Side-chain swaps in a minibinder against FliJ

The target was the flagellar FliJ protein from Microvirga.

Target sequence: MEHRLDKTKRLLKLQRQLHDIEKWKLARLQQKAVELQEAQSSLIGILNDDETLYGLFLEARAKRLQQLAAEEAQVKELQERQSEIALDRGKKVKRMERAVDRLRIEHRRDAERGDYLRLLDVLTARKDASLP

Starting minibinder: SREEKLRSALSALESRFKSAEAKHSKATASISSRLESLLDDDDDDDDDAFSKLSNEASSVIREDHRDLVNMFRFSLSLIFDRFS

Here is the predicted structure of the unmutated complex.
Amino acid sequence: MEHRLDKTKRLLKLQRQLHDIEKWKLARLQQKAVELQEAQSSLIGILNDDETLYGLFLEARAKRLQQLAAEEAQVKELQERQSEIALDRGKKVKRMERAVDRLRIEHRRDAERGDYLRLLDVLTARKDASLP
Amino acid sequence: SREEKLRSALSALESRFKSAEAKHSKATASISSRLESLLDDDDDDDDDAFSKLSNEASSVIREDHRDLVNMFRFSLSLIFDRFS
């Protein structure tokens, strides 16, 4: 019982650490998507504020905008997959937390039974000692 | 030129992001695979393997936090340079 409880607690700790890693990866993907959107907005602003010489490079900037949009779409797809991974890990963590709680309750009940049996042994010994 | 400096800074930021993503994705896959192995094995003598996995996971967590903070500071530095 104690050994199984200790093993389950260690597995819970590792599941929580993996969940933290997966949430941090999701946060990084979210930040990258924001940065790609900001880069696109900045490039659109440059295209709209065109001076005559900047107009000569319009095709190259339009191509760069297309590349940024494609990269953003890819990052958003990865973000959705990572969100599912993190959600699934969170469910595994919750299930293991419940398993730890059940084992902890069983361990306490076993300890209380042991304490009660030891008390009965003490009372029985005191009764024997007081008899002539 | 300002445009060249901006392109260089964005390229450097992208490179740092890709490097950090690749490193952490590889580490996460390795740890997840080894965790699934431990869950399938009911072996009591895997304390050393468990300790190594937990230390590796903690190291990945610290590195992720450091990378995110550094990228945030870098972004703030770019903003301050533009408004100074």

Every structure and binding change described here was predicted by computer, not measured.

Candidate 1 swapped binder E to P at position 14, E to K at 21 and L to E at 35, all in the first helix. E14 had formed a salt bridge with target R64, E21 had grazed R28, and L35 had rested against L14, Q15 and L18. Think of the trio as a predicted downgrade to binding. No reliable pose emerged, but proline disrupts helices, and a charge beside the target's leucines was probably costly.

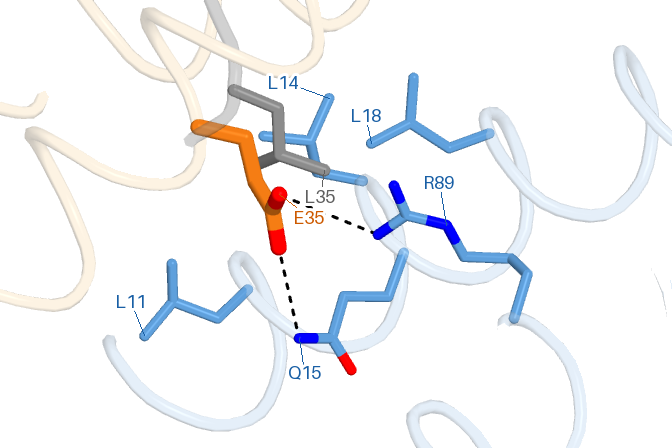
L to E at binder position 35 near target L14, Q15 and L18, with the old side chain gray, the new one orange and target residues blue. Throughout, dashed lines are the polar contacts of just the one model drawn; the description keeps to bonds found in a majority of the models.

Candidate 2 went back to the start and changed F to W at position 50 and S to M at 54, in the second helix. F50 had nestled against target R10, L11 and L14, while S54 had hydrogen-bonded to Q17. Against the target, the pair made for a worse predicted binder. Its placement was uncertain. Tryptophan may have been too large, and methionine lacks serine's hydrogen-bonding hydroxyl.

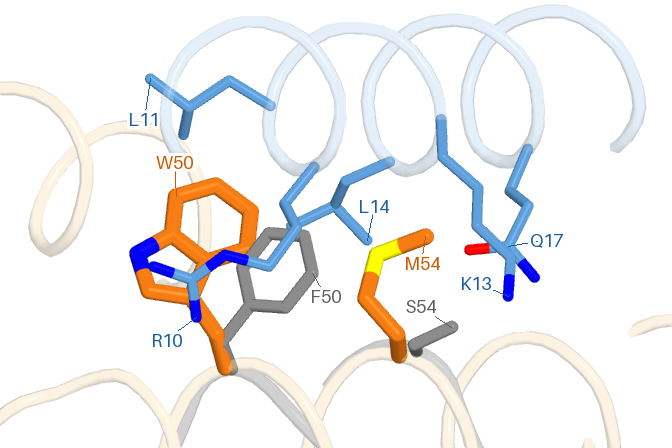
F to W at 50 and S to M at 54, laid onto the earlier pose near target R10, L11, L14 and Q17.

Candidate 3 tried F to L at position 17 and D to E at 47. F17 had lain against target R28 and K32, and D47 had paired with R10. For predicted binding, these swaps were about neutral, and neither was kept. The pose was unreliable, though retaining a greasy side chain and a negative charge may have preserved the essentials.

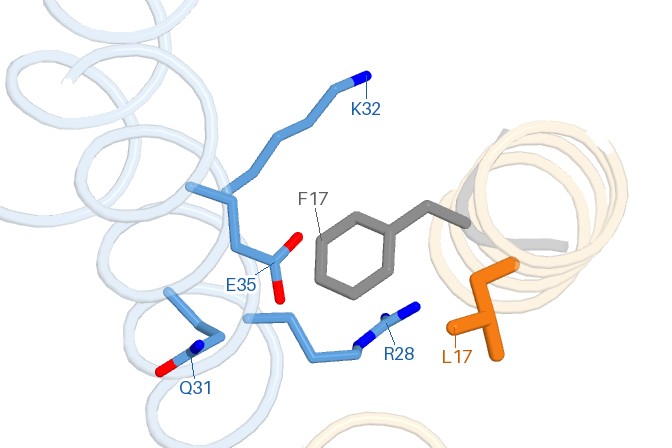
F to L at 17, laid onto the earlier pose near target R28 and K32.

Candidate 4 combined F to Q at position 17, A to S at 57 and S to E at 58. F17 had contacted target R28 and K32, while A57 had sat against Q17 and S58 had hydrogen-bonded to it. Think of this set as a modelled downgrade to binding. With no trustworthy pose, the cause stayed open: perhaps the lost ring, perhaps crowding around target Q17.

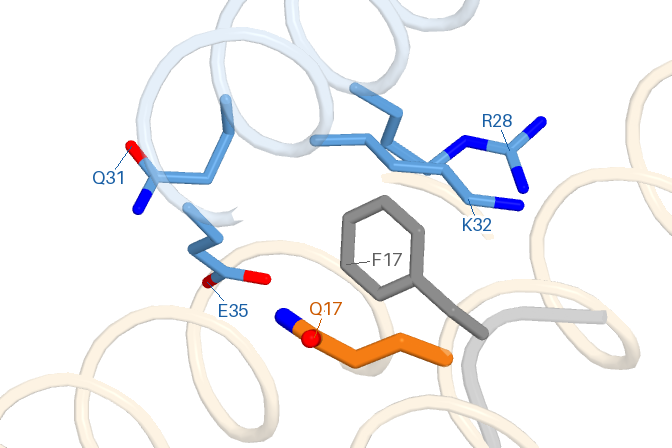
F to Q at 17, laid onto the earlier pose near target R28 and K32.

Candidate 5 introduced K to F at position 18 in the first helix and S to Y at 75 in the second. K18 had only brushed target K32 and E71, and S75 had brushed E35. These swaps made for a weaker predicted binder, without a dependable pose. Aromatic rings may have been poor partners for those charged neighbours.

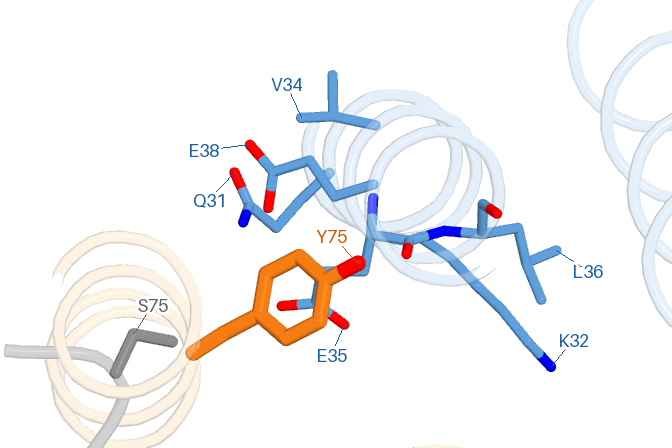
S to Y at 75, laid onto the earlier pose near target K32, E35 and E38.

Candidate 6 swapped I to E at position 31, L to F at 53 and L to I at 68. I31 had leaned on target L18, L53 on L14, and L68 on W24 and R28. For binding, the combination was predicted to be detrimental. It could not be placed with certainty. One swap put a charge into a nonpolar contact and the others reshaped such contacts, so any could have been responsible.

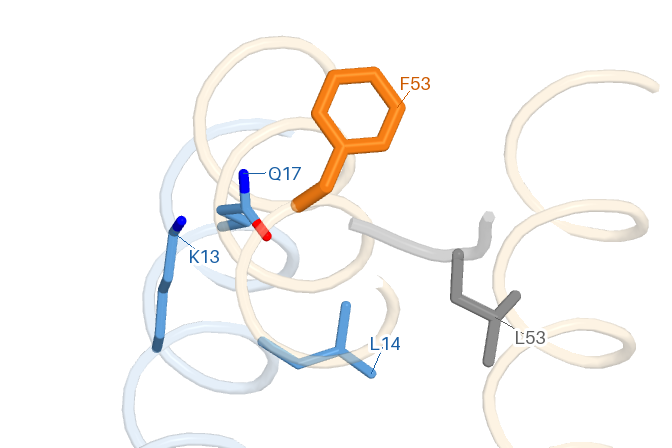
L to F at 53, laid onto the earlier pose near target K13, L14 and Q17.

Candidate 7 made A to W at position 20, L to W at 35 and D to S at 44. A20 had just reached target R28, L35 had covered L14, Q15 and L18, and D44, in the loop, had no lasting partner. Think of these as a computed downgrade to binding. No convincing pose formed, and the tryptophans may have overfilled their spaces. With candidate 1, this hinted that position 35 preferred a medium-sized hydrophobic residue.

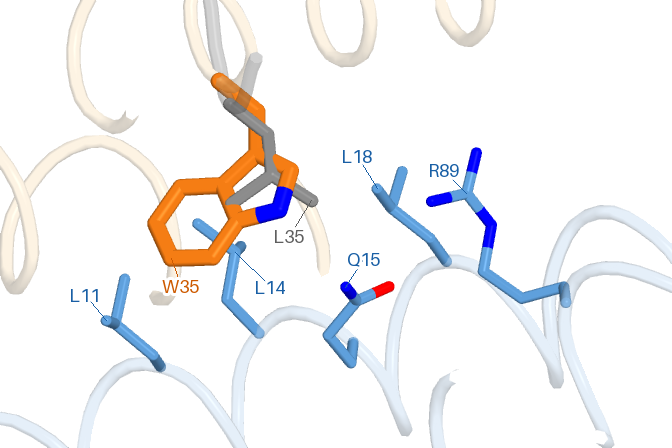
L to W at 35, laid onto the earlier pose near target L14, Q15 and L18.

Candidate 8 changed E to Q at position 14 and L to E at 68. E14 had bridged to target R64 while lying near the like-charged E71, and L68 had rested on W24 and R28. The result was a worse predicted binder with an uncertain pose. Easing the repulsion from E71 may not have repaid a lost salt bridge and a charge beside W24.

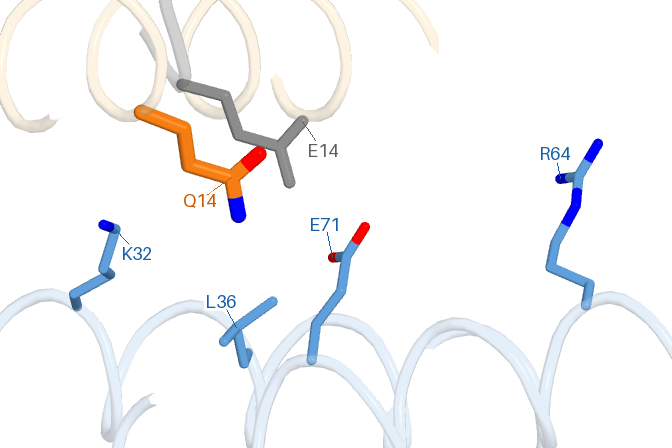
E to Q at 14, with target K32, R64 and E71.

Candidate 9 tried E to R at position 3 and D to E at 47, whose original residues had formed salt bridges with target R61 and R10, respectively. For modelled binding, the pair was roughly neutral, so the start remained the best design so far. R3 settled against target I46, E47 only skimmed R10, and binder D64 gained a backbone hydrogen bond with W24. Either the salt bridges mattered little or the new contacts made up for them.

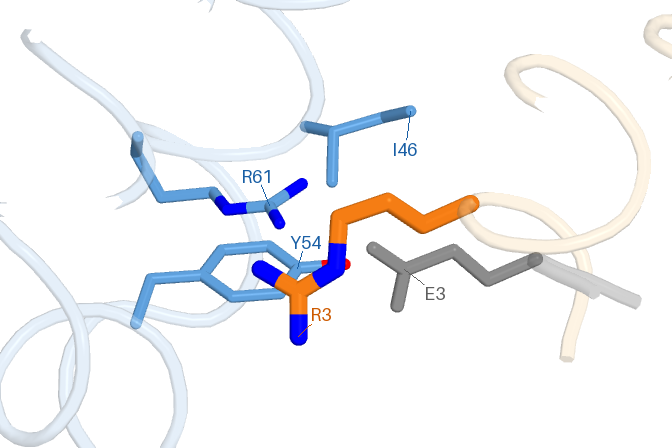
E to R at 3, with target I46, Y54 and R61.

Candidate 10 swapped E to S at position 21, L to E at 39 and M to Q at 71. E21 and M71 had each grazed target R28, and L39, late in the first helix, had touched L11. Think of this trio as a large predicted upgrade to binding, and it became the best design so far. E39 kept the L11 contact while adding a hydrogen bond to Q15 and a salt bridge to K92. Q71 lay against target E35 and hydrogen-bonded to it, S21 had no regular partner, and binder R7 no longer sat near the like-charged R61. Glutamate plausibly suited 39 because its stem could meet leucine while its tip reached polar partners, although no swap was tested alone.

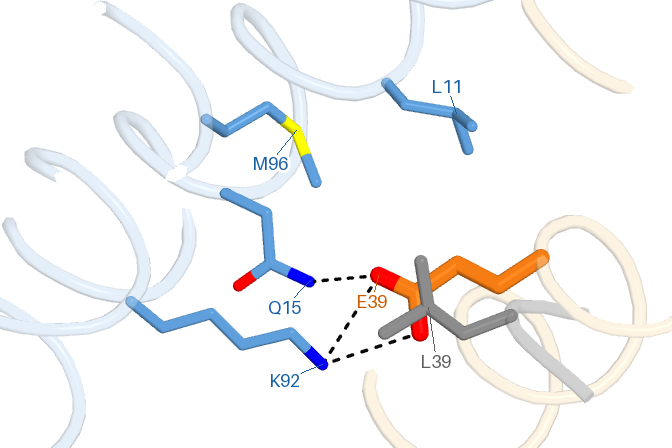
L to E at 39, with target L11, Q15, K92 and M96.

Candidate 11, built on candidate 10, changed F to S at position 50 and F to A at 80. F50 had filled the space by target R10, L11 and L14, whereas F80 had no consistent target contact. These swaps made for a much worse predicted binder, with no reliable pose. Serine probably left the leucines uncovered, though losing F80 could also have loosened the binder's own fold.

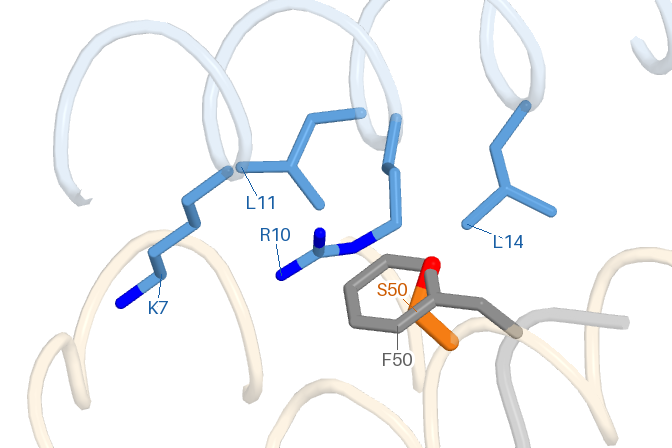
F to S at 50, with target K7, R10, L11 and L14.

Candidate 12 made H to N at position 24 and D to V at 47. H24 had pressed against target I21, K25 and R28, and D47 had paired with R10. For binding, the swaps were computed to be about neutral and were set aside. The pose shifted, leaving N24 just within reach of target W24 and V47 without a stable partner. As in candidate 9, the salt bridge to R10 looked dispensable.

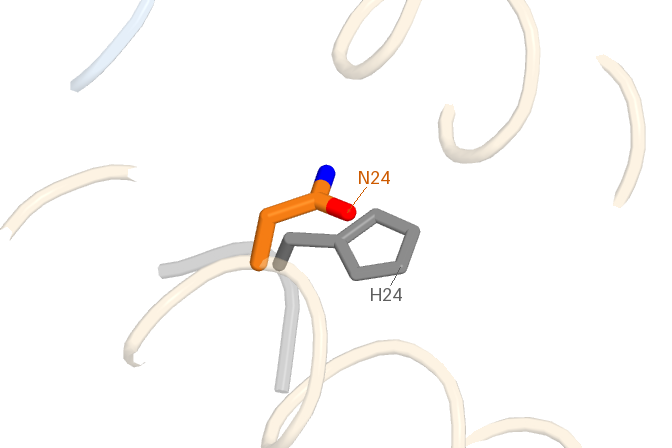
H to N at 24, with the old binder laid onto the new pose and no target residue close enough to draw.

Candidate 13 swapped L to F at position 6, early in the first helix, and D to S at 42, in the loop. L6 had sat against target A39 and L43, and D42 had lightly touched K7. Think of the pair as a large predicted downgrade to binding. F6 held no lasting contact, while S42 still brushed K7. The ring likely did not fit where leucine had, though the lost loop charge may have contributed.

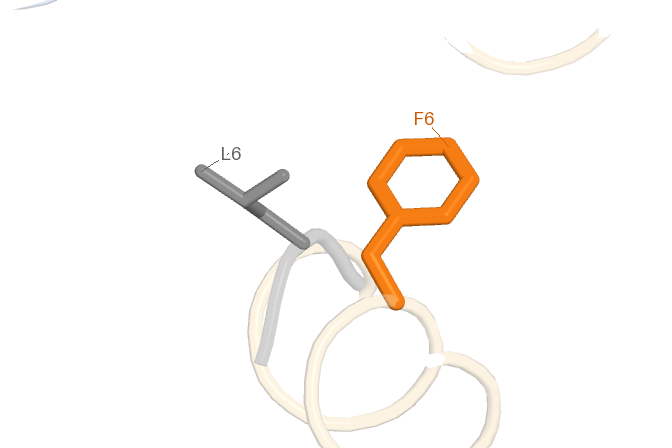
L to F at 6, with the old binder laid onto the new pose and no target residue near enough to show.

Candidate 14 tried F to I at position 17 and I to Y at 31. In the best design so far, F17 had lain on target L29 and K32, and I31 had skimmed L18 and I21. This made for a far weaker predicted binder whose placement was unclear. Leucine had been tolerated at 17, so isoleucine's branching close to the backbone, or tyrosine's bulk at 31, may have been the trouble.

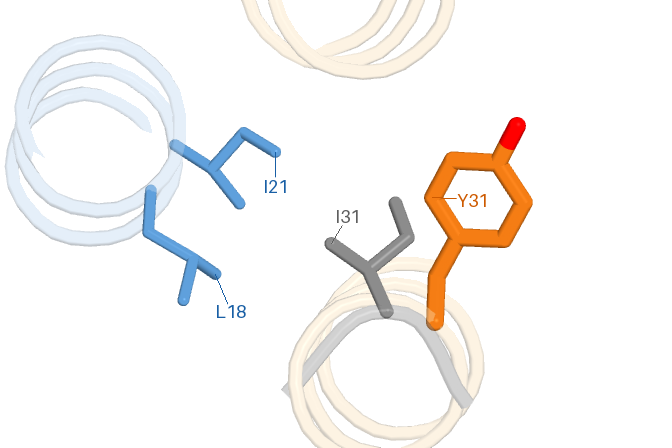
I to Y at 31, laid onto the earlier pose near target L18 and I21.

Candidate 15 changed D to L at position 64 and F to K at 72, both in the second helix. D64 had touched target W24 and formed a salt bridge with R28, and F72 had grazed Q31. For predicted binding, the pair was strongly beneficial and became the best design so far. L64 fitted against target I21, W24 and K25, and K72 lay along Q31. Elsewhere, binder F17 and S21 engaged R28, and S32 hydrogen-bonded to R89. Leucine probably suited this largely nonpolar patch better than aspartate, although K72 may have shared the credit.

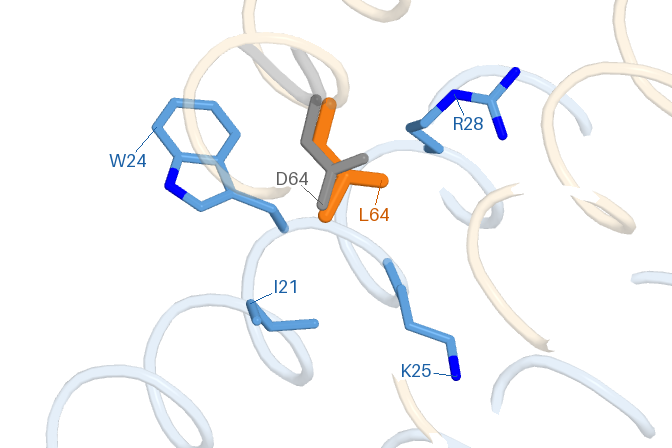
D to L at 64, with target I21, W24, K25 and R28.

Candidate 16, built on candidate 15, swapped E to L at position 3 and I to N at 61. E3 had touched target L43 and bridged to R61 and R64, while I61 had rested on Q17, D20 and I21. Think of these as neutral for predicted binding, and neither was retained. L3 met target I46 and R61, and N61 stayed against D20 and I21 while hydrogen-bonding to the backbone of Q17 and I21. Target R28 lost binder S21, D67 and L68 but gained H24, and Q71 re-engaged target E35. Gains and losses apparently balanced.

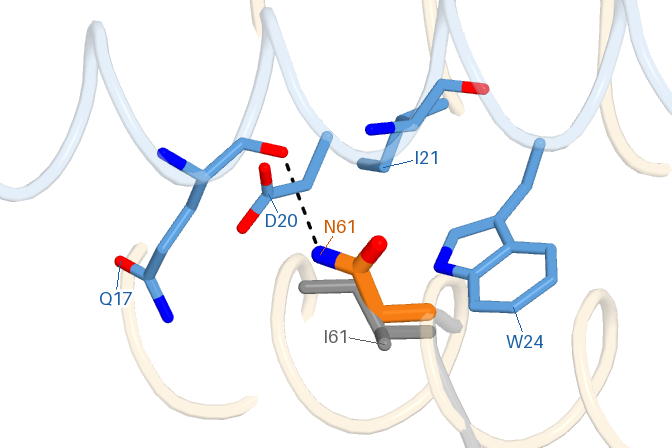
I to N at 61, with target Q17, D20, I21 and W24.

Candidate 17 made E to N at position 3 and L to Y at 64. E3 had bridged to target R61 and R64, and L64 had covered I21, W24 and K25. The pair made for a much worse predicted binder. N3 only brushed I46, R61 and R64, while Y64 kept leucine's partners and added R28. Binder Q71 and S75 met target E35, but R2, L13 and S32 lost their contacts with I46, E35 and R89, respectively. Position 3 had tolerated losing its negative charge before, so asparagine's short reach or tyrosine's bulk seemed likelier causes.

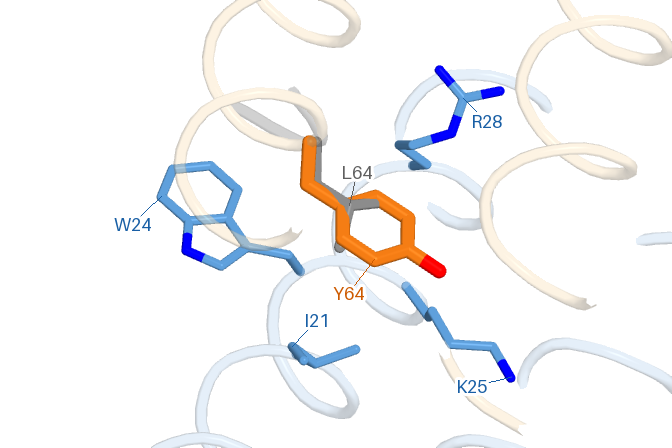
L to Y at 64, with target I21, W24, K25 and R28.

The best design overall was candidate 15, predicted with a confident interface to bind far better than the start. It carried E to S at 21, L to E at 39, D to L at 64, M to Q at 71 and F to K at 72.

Final sequence: SREEKLRSALSALESRFKSASAKHSKATASISSRLESLEDDDDDDDDDAFSKLSNEASSVIRELHRDLVNQKRFSLSLIFDRFS

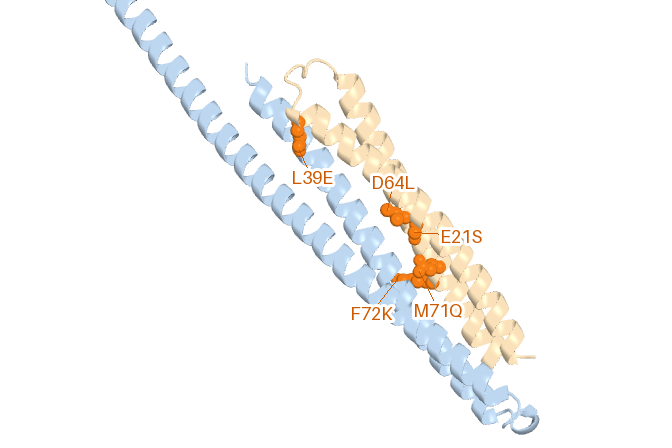
The whole final complex, with the target pale blue, the binder pale orange and the changed side chains as orange spheres.

Because swaps always came in groups, the lessons for single positions are inferences. The predictions favored well-fitted hydrophobic side chains along both binder helices: L6 at target L43 and I46, F17 at L29 and K32, I31, L35, F50 and L53 along the L11, L14 and L18 stripe, and L64 and L68 around W24.

Around these, they favored polar residues with matching partners: binder E39 for target Q15 and K92, E14 for K32, S54 and S58 for Q17, and S21 and Q71 for R28, with K72 along Q31. Positions 24, 47 and 61 looked flexible, and position 3 accepted arginine or leucine.

The predictions argued against larger aromatics at 6, 31, 35, 50 and 64, a small residue at 50, charges at 31, 35 and 68, and proline within a helix.